A lysine on a helix of riboflavin kinase from Methanothermobacter thermautotrophicus stood out at this site, because both chains of the starting antibody Fv reached it. All structures and changes in binding described here were predicted, not measured.

Target: MKSGFGEGAYFITRSVYRDQFREKLGFDPFPGTLNIEVGDPEIVERIREGAPVIQGGGGFGDVLYVKALLNGVVEGAILFPLKTHHRQGCLEFVAPVNLRKTLKLRDGDTVSLDIDTSEIQE

Starting Fv: VH: QVQLVQSGAEVKKPGASVKVSCKAFGYTFTKYFIHWVRQAPGQGLEWVGWINSNSGDTNYAQKFQGRVTMTRDTSISTAYMELSRLRSDDTAVYYCARTDDELFDLDIWGQGTMVTVSS VL: DIQMTQSPSSVSASVGDRVTIACRASESILHALNWYQQRPGKAPQLLIYAADSLQSGVPSRFSGSGSGTDFTLTINSLQPEDFATYYCQQDHRNSYTFGGGTKLEIK

Numbering runs sequentially along each chain, without an antibody scheme, and residues with no chain label belong to the target. That lysine, K101, formed salt bridges with heavy-chain D105 and light-chain D91. Binder aromatics covered F30 and P31, while CDR-H2 lay along T13, R14 and R18.

## Mutant 1

Modeling suggested that, with heavy-chain S55D and D105G plus light-chain H92L, the starting binder lost much of its affinity. The original residues had touched Y10 and R14, paired with K101, and contacted V97, N98 and T102, respectively. No reliable complex emerged, so blaming the loss of a polar partner for K101 is only a guess.

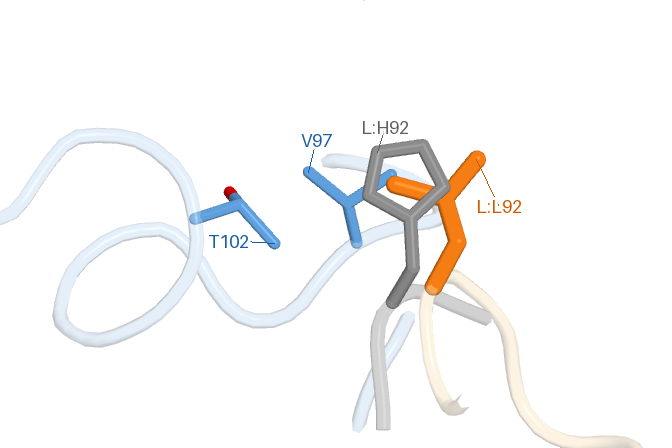
Light-chain H92L beside V97 and T102, with the old side chain gray, the new one orange and target residues blue. Only one of the repeated predictions is pictured each time, with dashes for its possible hydrogen bonds; only those that persist from model to model count as bonds in the text.

## Mutant 2

Given light-chain H31N and N94I, the binder was predicted to bind worse than the start. The histidine had hydrogen-bonded to the T102 backbone and rested against K104, while the asparagine had touched P31. The mutant could not be placed confidently, leaving the cause open.

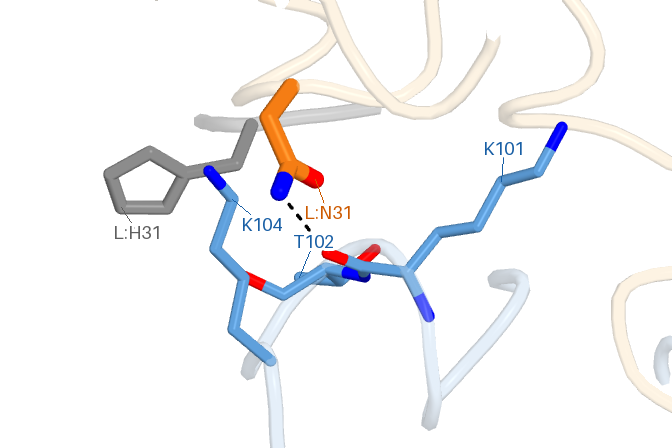
Light-chain H31N near K101, T102 and K104.

## Mutant 3

For heavy-chain T58W and D105Q, the predicted verdict was inconsequential. Tryptophan kept the hydrogen bond to R18, which used the binder's backbone. Glutamine replaced the K101 salt bridge with a hydrogen bond, suggesting that a neutral partner could serve there. The start remained the running best.

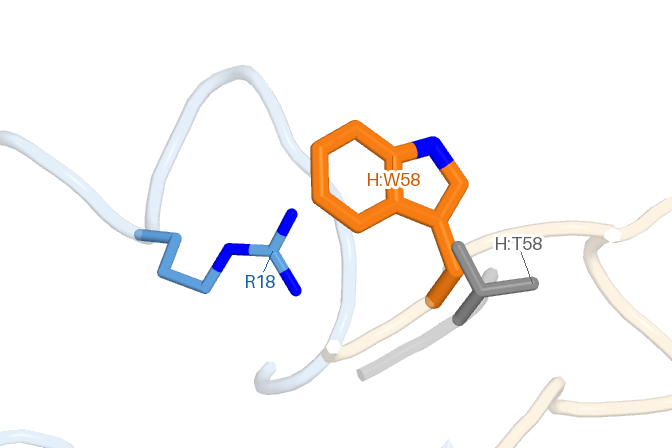
Heavy-chain T58W beside R18.

## Mutant 4

Modeling indicated a large affinity loss upon heavy-chain N59I with light-chain D52E and D91Y. The asparagine had only grazed R18, but the aspartates had paired with K104 and K101, respectively. No dependable pose resulted. Putting a bulky, uncharged ring beside K101 was a plausible cause, though not an isolated one.

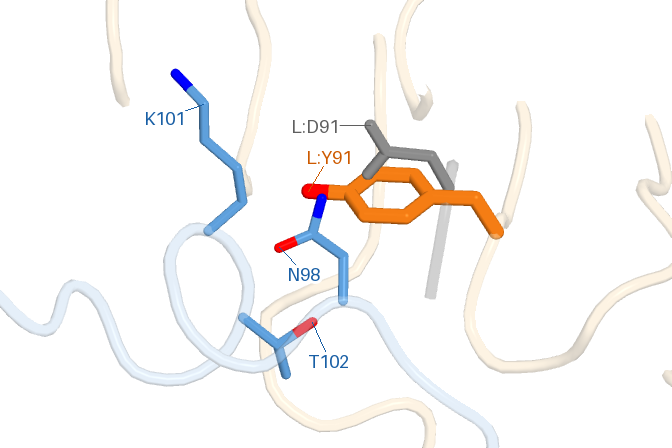
Light-chain D91Y with N98, K101 and T102.

## Mutant 5

With heavy-chain E102D and light-chain H31Y and H92V, the binder was expected to bind much like the start, which stayed. The shorter acid traded proximity to negatively charged D107 for a salt bridge with R100. Tyrosine still touched K104, and valine kept the backbone bond to N98 but lost a hydrogen bond to T102. Gains and losses may have cancelled.

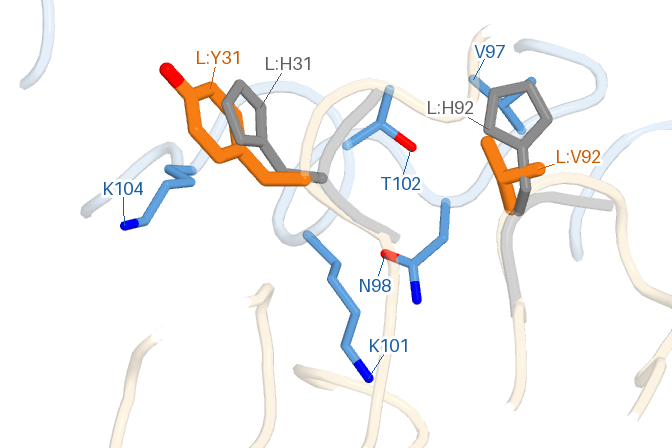
Light-chain H92V and H31Y with V97, N98, K101, T102 and K104.

## Mutant 6

Light-chain L30F and H92Y were predicted to be slightly beneficial, and became the running best. Both rings lay against T102, and tyrosine preserved the V97 contact and N98 backbone bond, though not histidine's hydrogen bond to T102. Light-chain A32 also reached K101. Broader packing over this helix may have supplied the small gain.

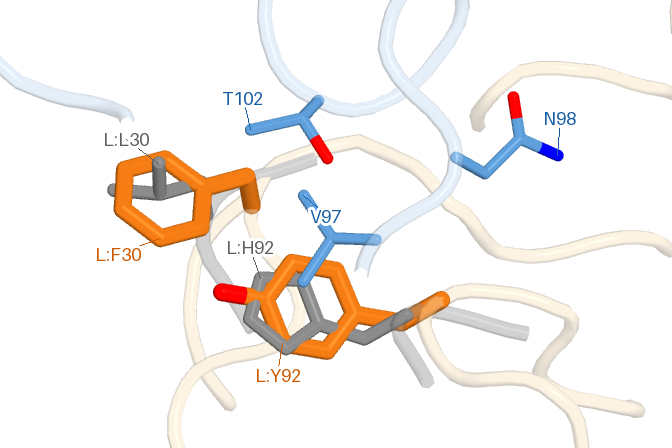
Light-chain H92Y and L30F with V97, N98 and T102.

## Mutant 7

Upon adding heavy-chain S55D and light-chain N94F, the binder gained modeled affinity, and both changes were carried forward. Where serine had merely touched R14, aspartate added a salt bridge. Phenylalanine extended the old P31 contact to F30. An acid suits an arginine and a ring suits a nonpolar patch, so either could have helped.

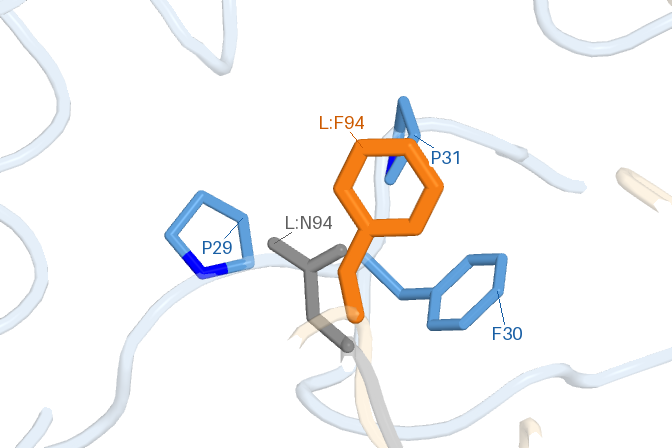
Light-chain N94F beside P29, F30 and P31.

## Mutant 8

Given heavy-chain K31Y and Y32M, the running best was expected to bind slightly worse. The lysine had brushed F5, the original tyrosine had no lasting contact, and neither replacement engaged the target. Direct contacts did little to explain the dip.

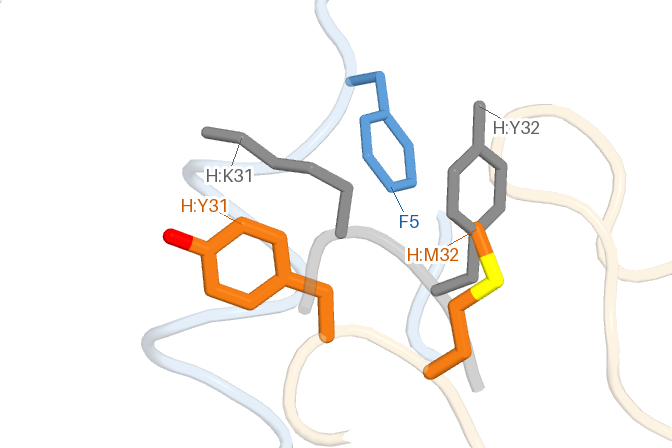
Heavy-chain K31Y and Y32M with F5.

## Mutant 9

The computed verdict on heavy-chain K31L, Y32L and N54W was neutral, and they were not kept. Tryptophan leaned on R14, whereas asparagine had touched Y10. The previously almost idle CDR-H1 pair gained a backbone hydrogen bond and a glancing contact with Y10. However, heavy-chain F33 and N52 let go of T13, perhaps offsetting this.

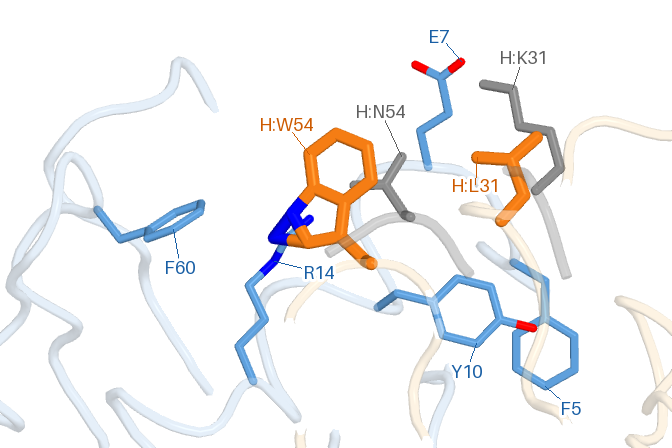
Heavy-chain N54W and K31L with F5, E7, Y10, R14 and F60.

## Mutant 10

Modeling suggested that heavy-chain E102D and L103E cost affinity. The aspartate turned a faint S3 contact into a backbone hydrogen bond. The new glutamate retained leucine's contacts with N98 and K101 but lost its packing against R100, and formed no salt bridge. This spot apparently preferred a nonpolar group against the stems of those basic side chains.

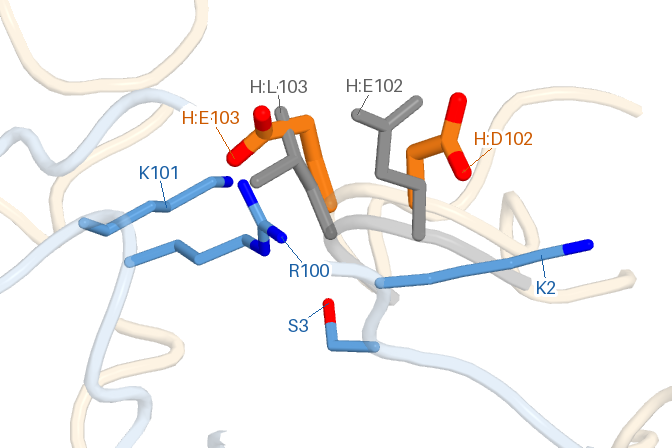
Heavy-chain L103E and E102D with K2, S3, R100 and K101.

## Mutant 11

With heavy-chain N52S and F104L plus light-chain H31Q, weaker binding was expected. Serine dropped the hydrogen bond to T13. Leucine held F30 and P31 but missed F5 and G32, which the ring had reached, while glutamine stayed against K104. The two smaller heavy-chain residues may have filled the interface less well.

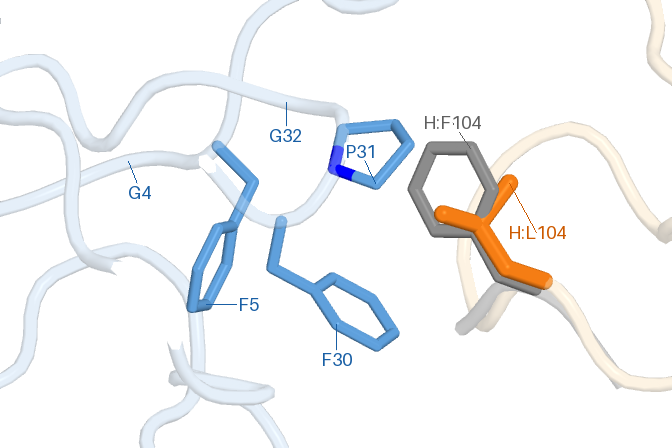
Heavy-chain F104L with G4, F5, F30, P31 and G32.

## Mutant 12

Heavy-chain N54D and D105N with light-chain D52S earned a favorable prediction and became the running best. Heavy-chain position 54 left Y10 to give R14 a second salt bridge. The new asparagine hydrogen-bonded to K101, which remained paired with light-chain D91, and serine gave up the K104 bridge. Charge seemed more useful near R14 than at those two positions, although the changes were not separated.

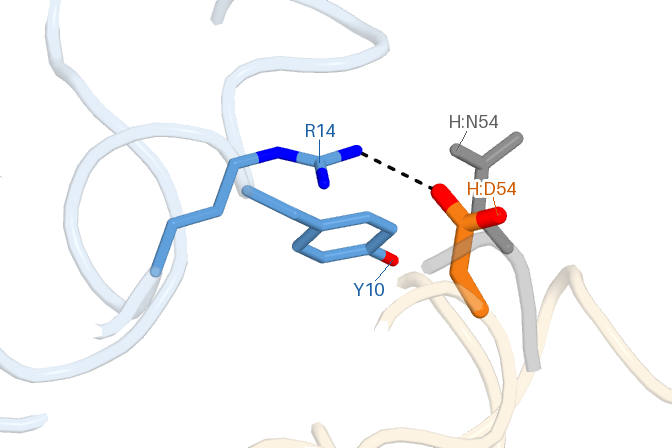
Heavy-chain N54D with Y10 and R14.

## Mutant 13

Upon light-chain F30L and F94I, modeled affinity fell sharply. The restored leucine still touched T102, but isoleucine contacted D28 and F30 where phenylalanine had covered F30 and P31. Some packing on R100 and K101 also disappeared. Hydrophobicity alone apparently could not replace one or both rings.

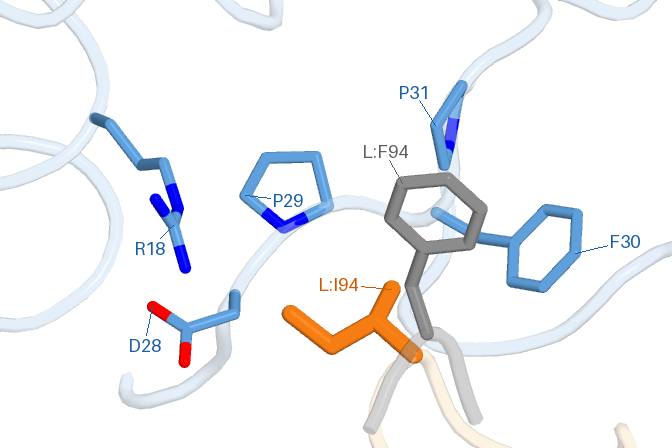
Light-chain F94I with R18, D28, P29, F30 and P31.

## Mutant 14

Given heavy-chain F33W and light-chain A50E and D91Y, the binder was predicted to bind far worse. The phenylalanine had covered T13 and P31, and both light-chain residues had pressed against K101, the aspartate supplying its remaining salt bridge. Crowding or loss of that bridge seemed plausible, but there was no trustworthy pose to check.

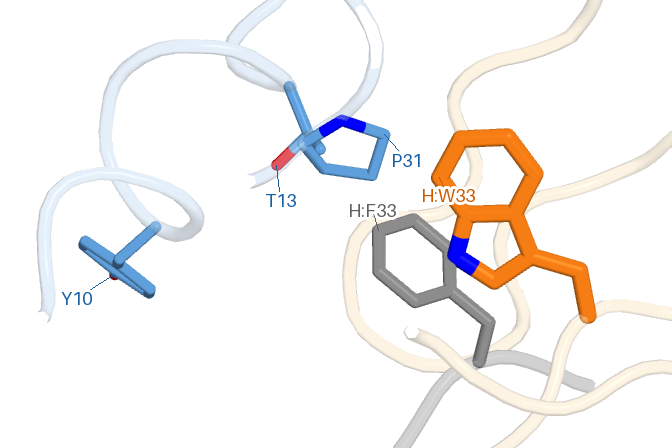
Heavy-chain F33W with Y10, T13 and P31.

## Mutant 15

For heavy-chain D101I with light-chain D91Y and Y92V, the predicted verdict was strongly detrimental. The heavy-chain residue had bonded to Y10 through its backbone, and the light-chain pair had held V97, N98, K101 and T102. As with every mutant carrying light-chain D91Y, placement was uncertain, which cast suspicion on that change without isolating it.

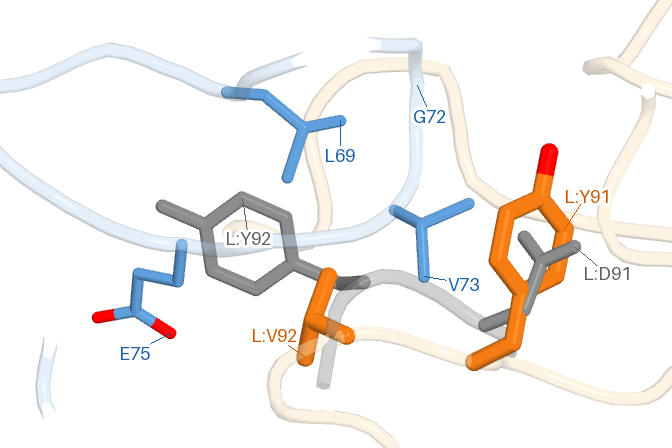
Light-chain Y92V and D91Y, with the old binder laid onto the new pose, near L69, G72, V73 and E75.

## Mutant 16

Modeling pointed to lower affinity upon heavy-chain D57G and light-chain F94T. Glycine surrendered the R18 salt bridge and S15 packing, while threonine kept F30 but lost P31. Heavy-chain D54 also lost its bridge to R14, so both charge pairing and nonpolar coverage may have contributed.

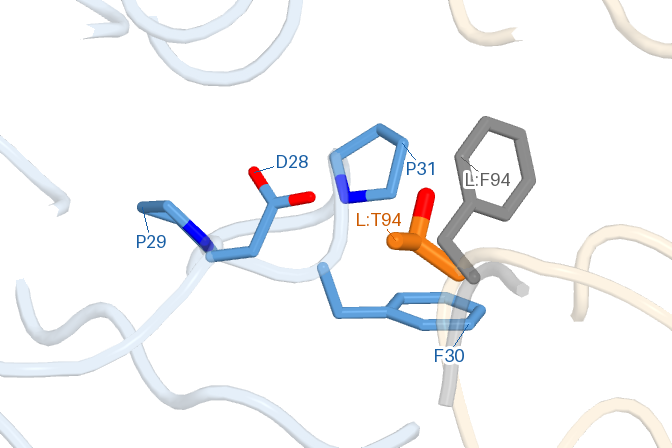
Light-chain F94T with D28, P29, F30 and P31.

## What the predictions favored

The overall best was mutant 12, carrying heavy-chain N54D, S55D and D105N and light-chain L30F, D52S, H92Y and N94F. It was predicted to bind far better than the start, with moderate confidence in its interface.

Final Fv: VH: QVQLVQSGAEVKKPGASVKVSCKAFGYTFTKYFIHWVRQAPGQGLEWVGWINSDDGDTNYAQKFQGRVTMTRDTSISTAYMELSRLRSDDTAVYYCARTDDELFNLDIWGQGTMVTVSS VL: DIQMTQSPSSVSASVGDRVTIACRASESIFHALNWYQQRPGKAPQLLIYAASSLQSGVPSRFSGSGSGTDFTLTINSLQPEDFATYYCQQDYRFSYTFGGGTKLEIK

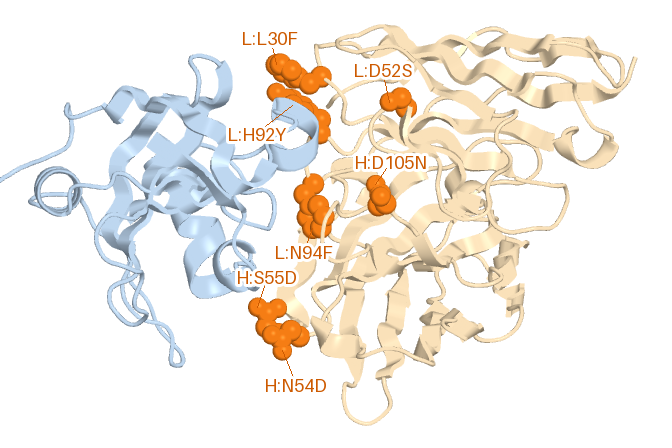
The final complex, with the target pale blue, the binder pale orange and side chains that differ from the start as orange spheres.

Around K101, the predictions favored an aspartate at light-chain 91, supported by hydrogen bonds from light-chain N34 and heavy-chain N105 and nonpolar packing from heavy-chain L103. Facing R14 and R18, they favored acids at heavy-chain 54, 55 and 57. Aromatics supplied much of the rest: heavy-chain 33 and 104 and light-chain 94 over the F30 and P31 patch, and light-chain 30 and 92 against T102.

Because changes always came in groups, these preferences remain inferences. With that caveat, the predictions argued against a bulky neutral residue at light-chain 91, an acid at heavy-chain 103, glycine at heavy-chain 57 or 105, and smaller replacements for the rings covering F30 and P31.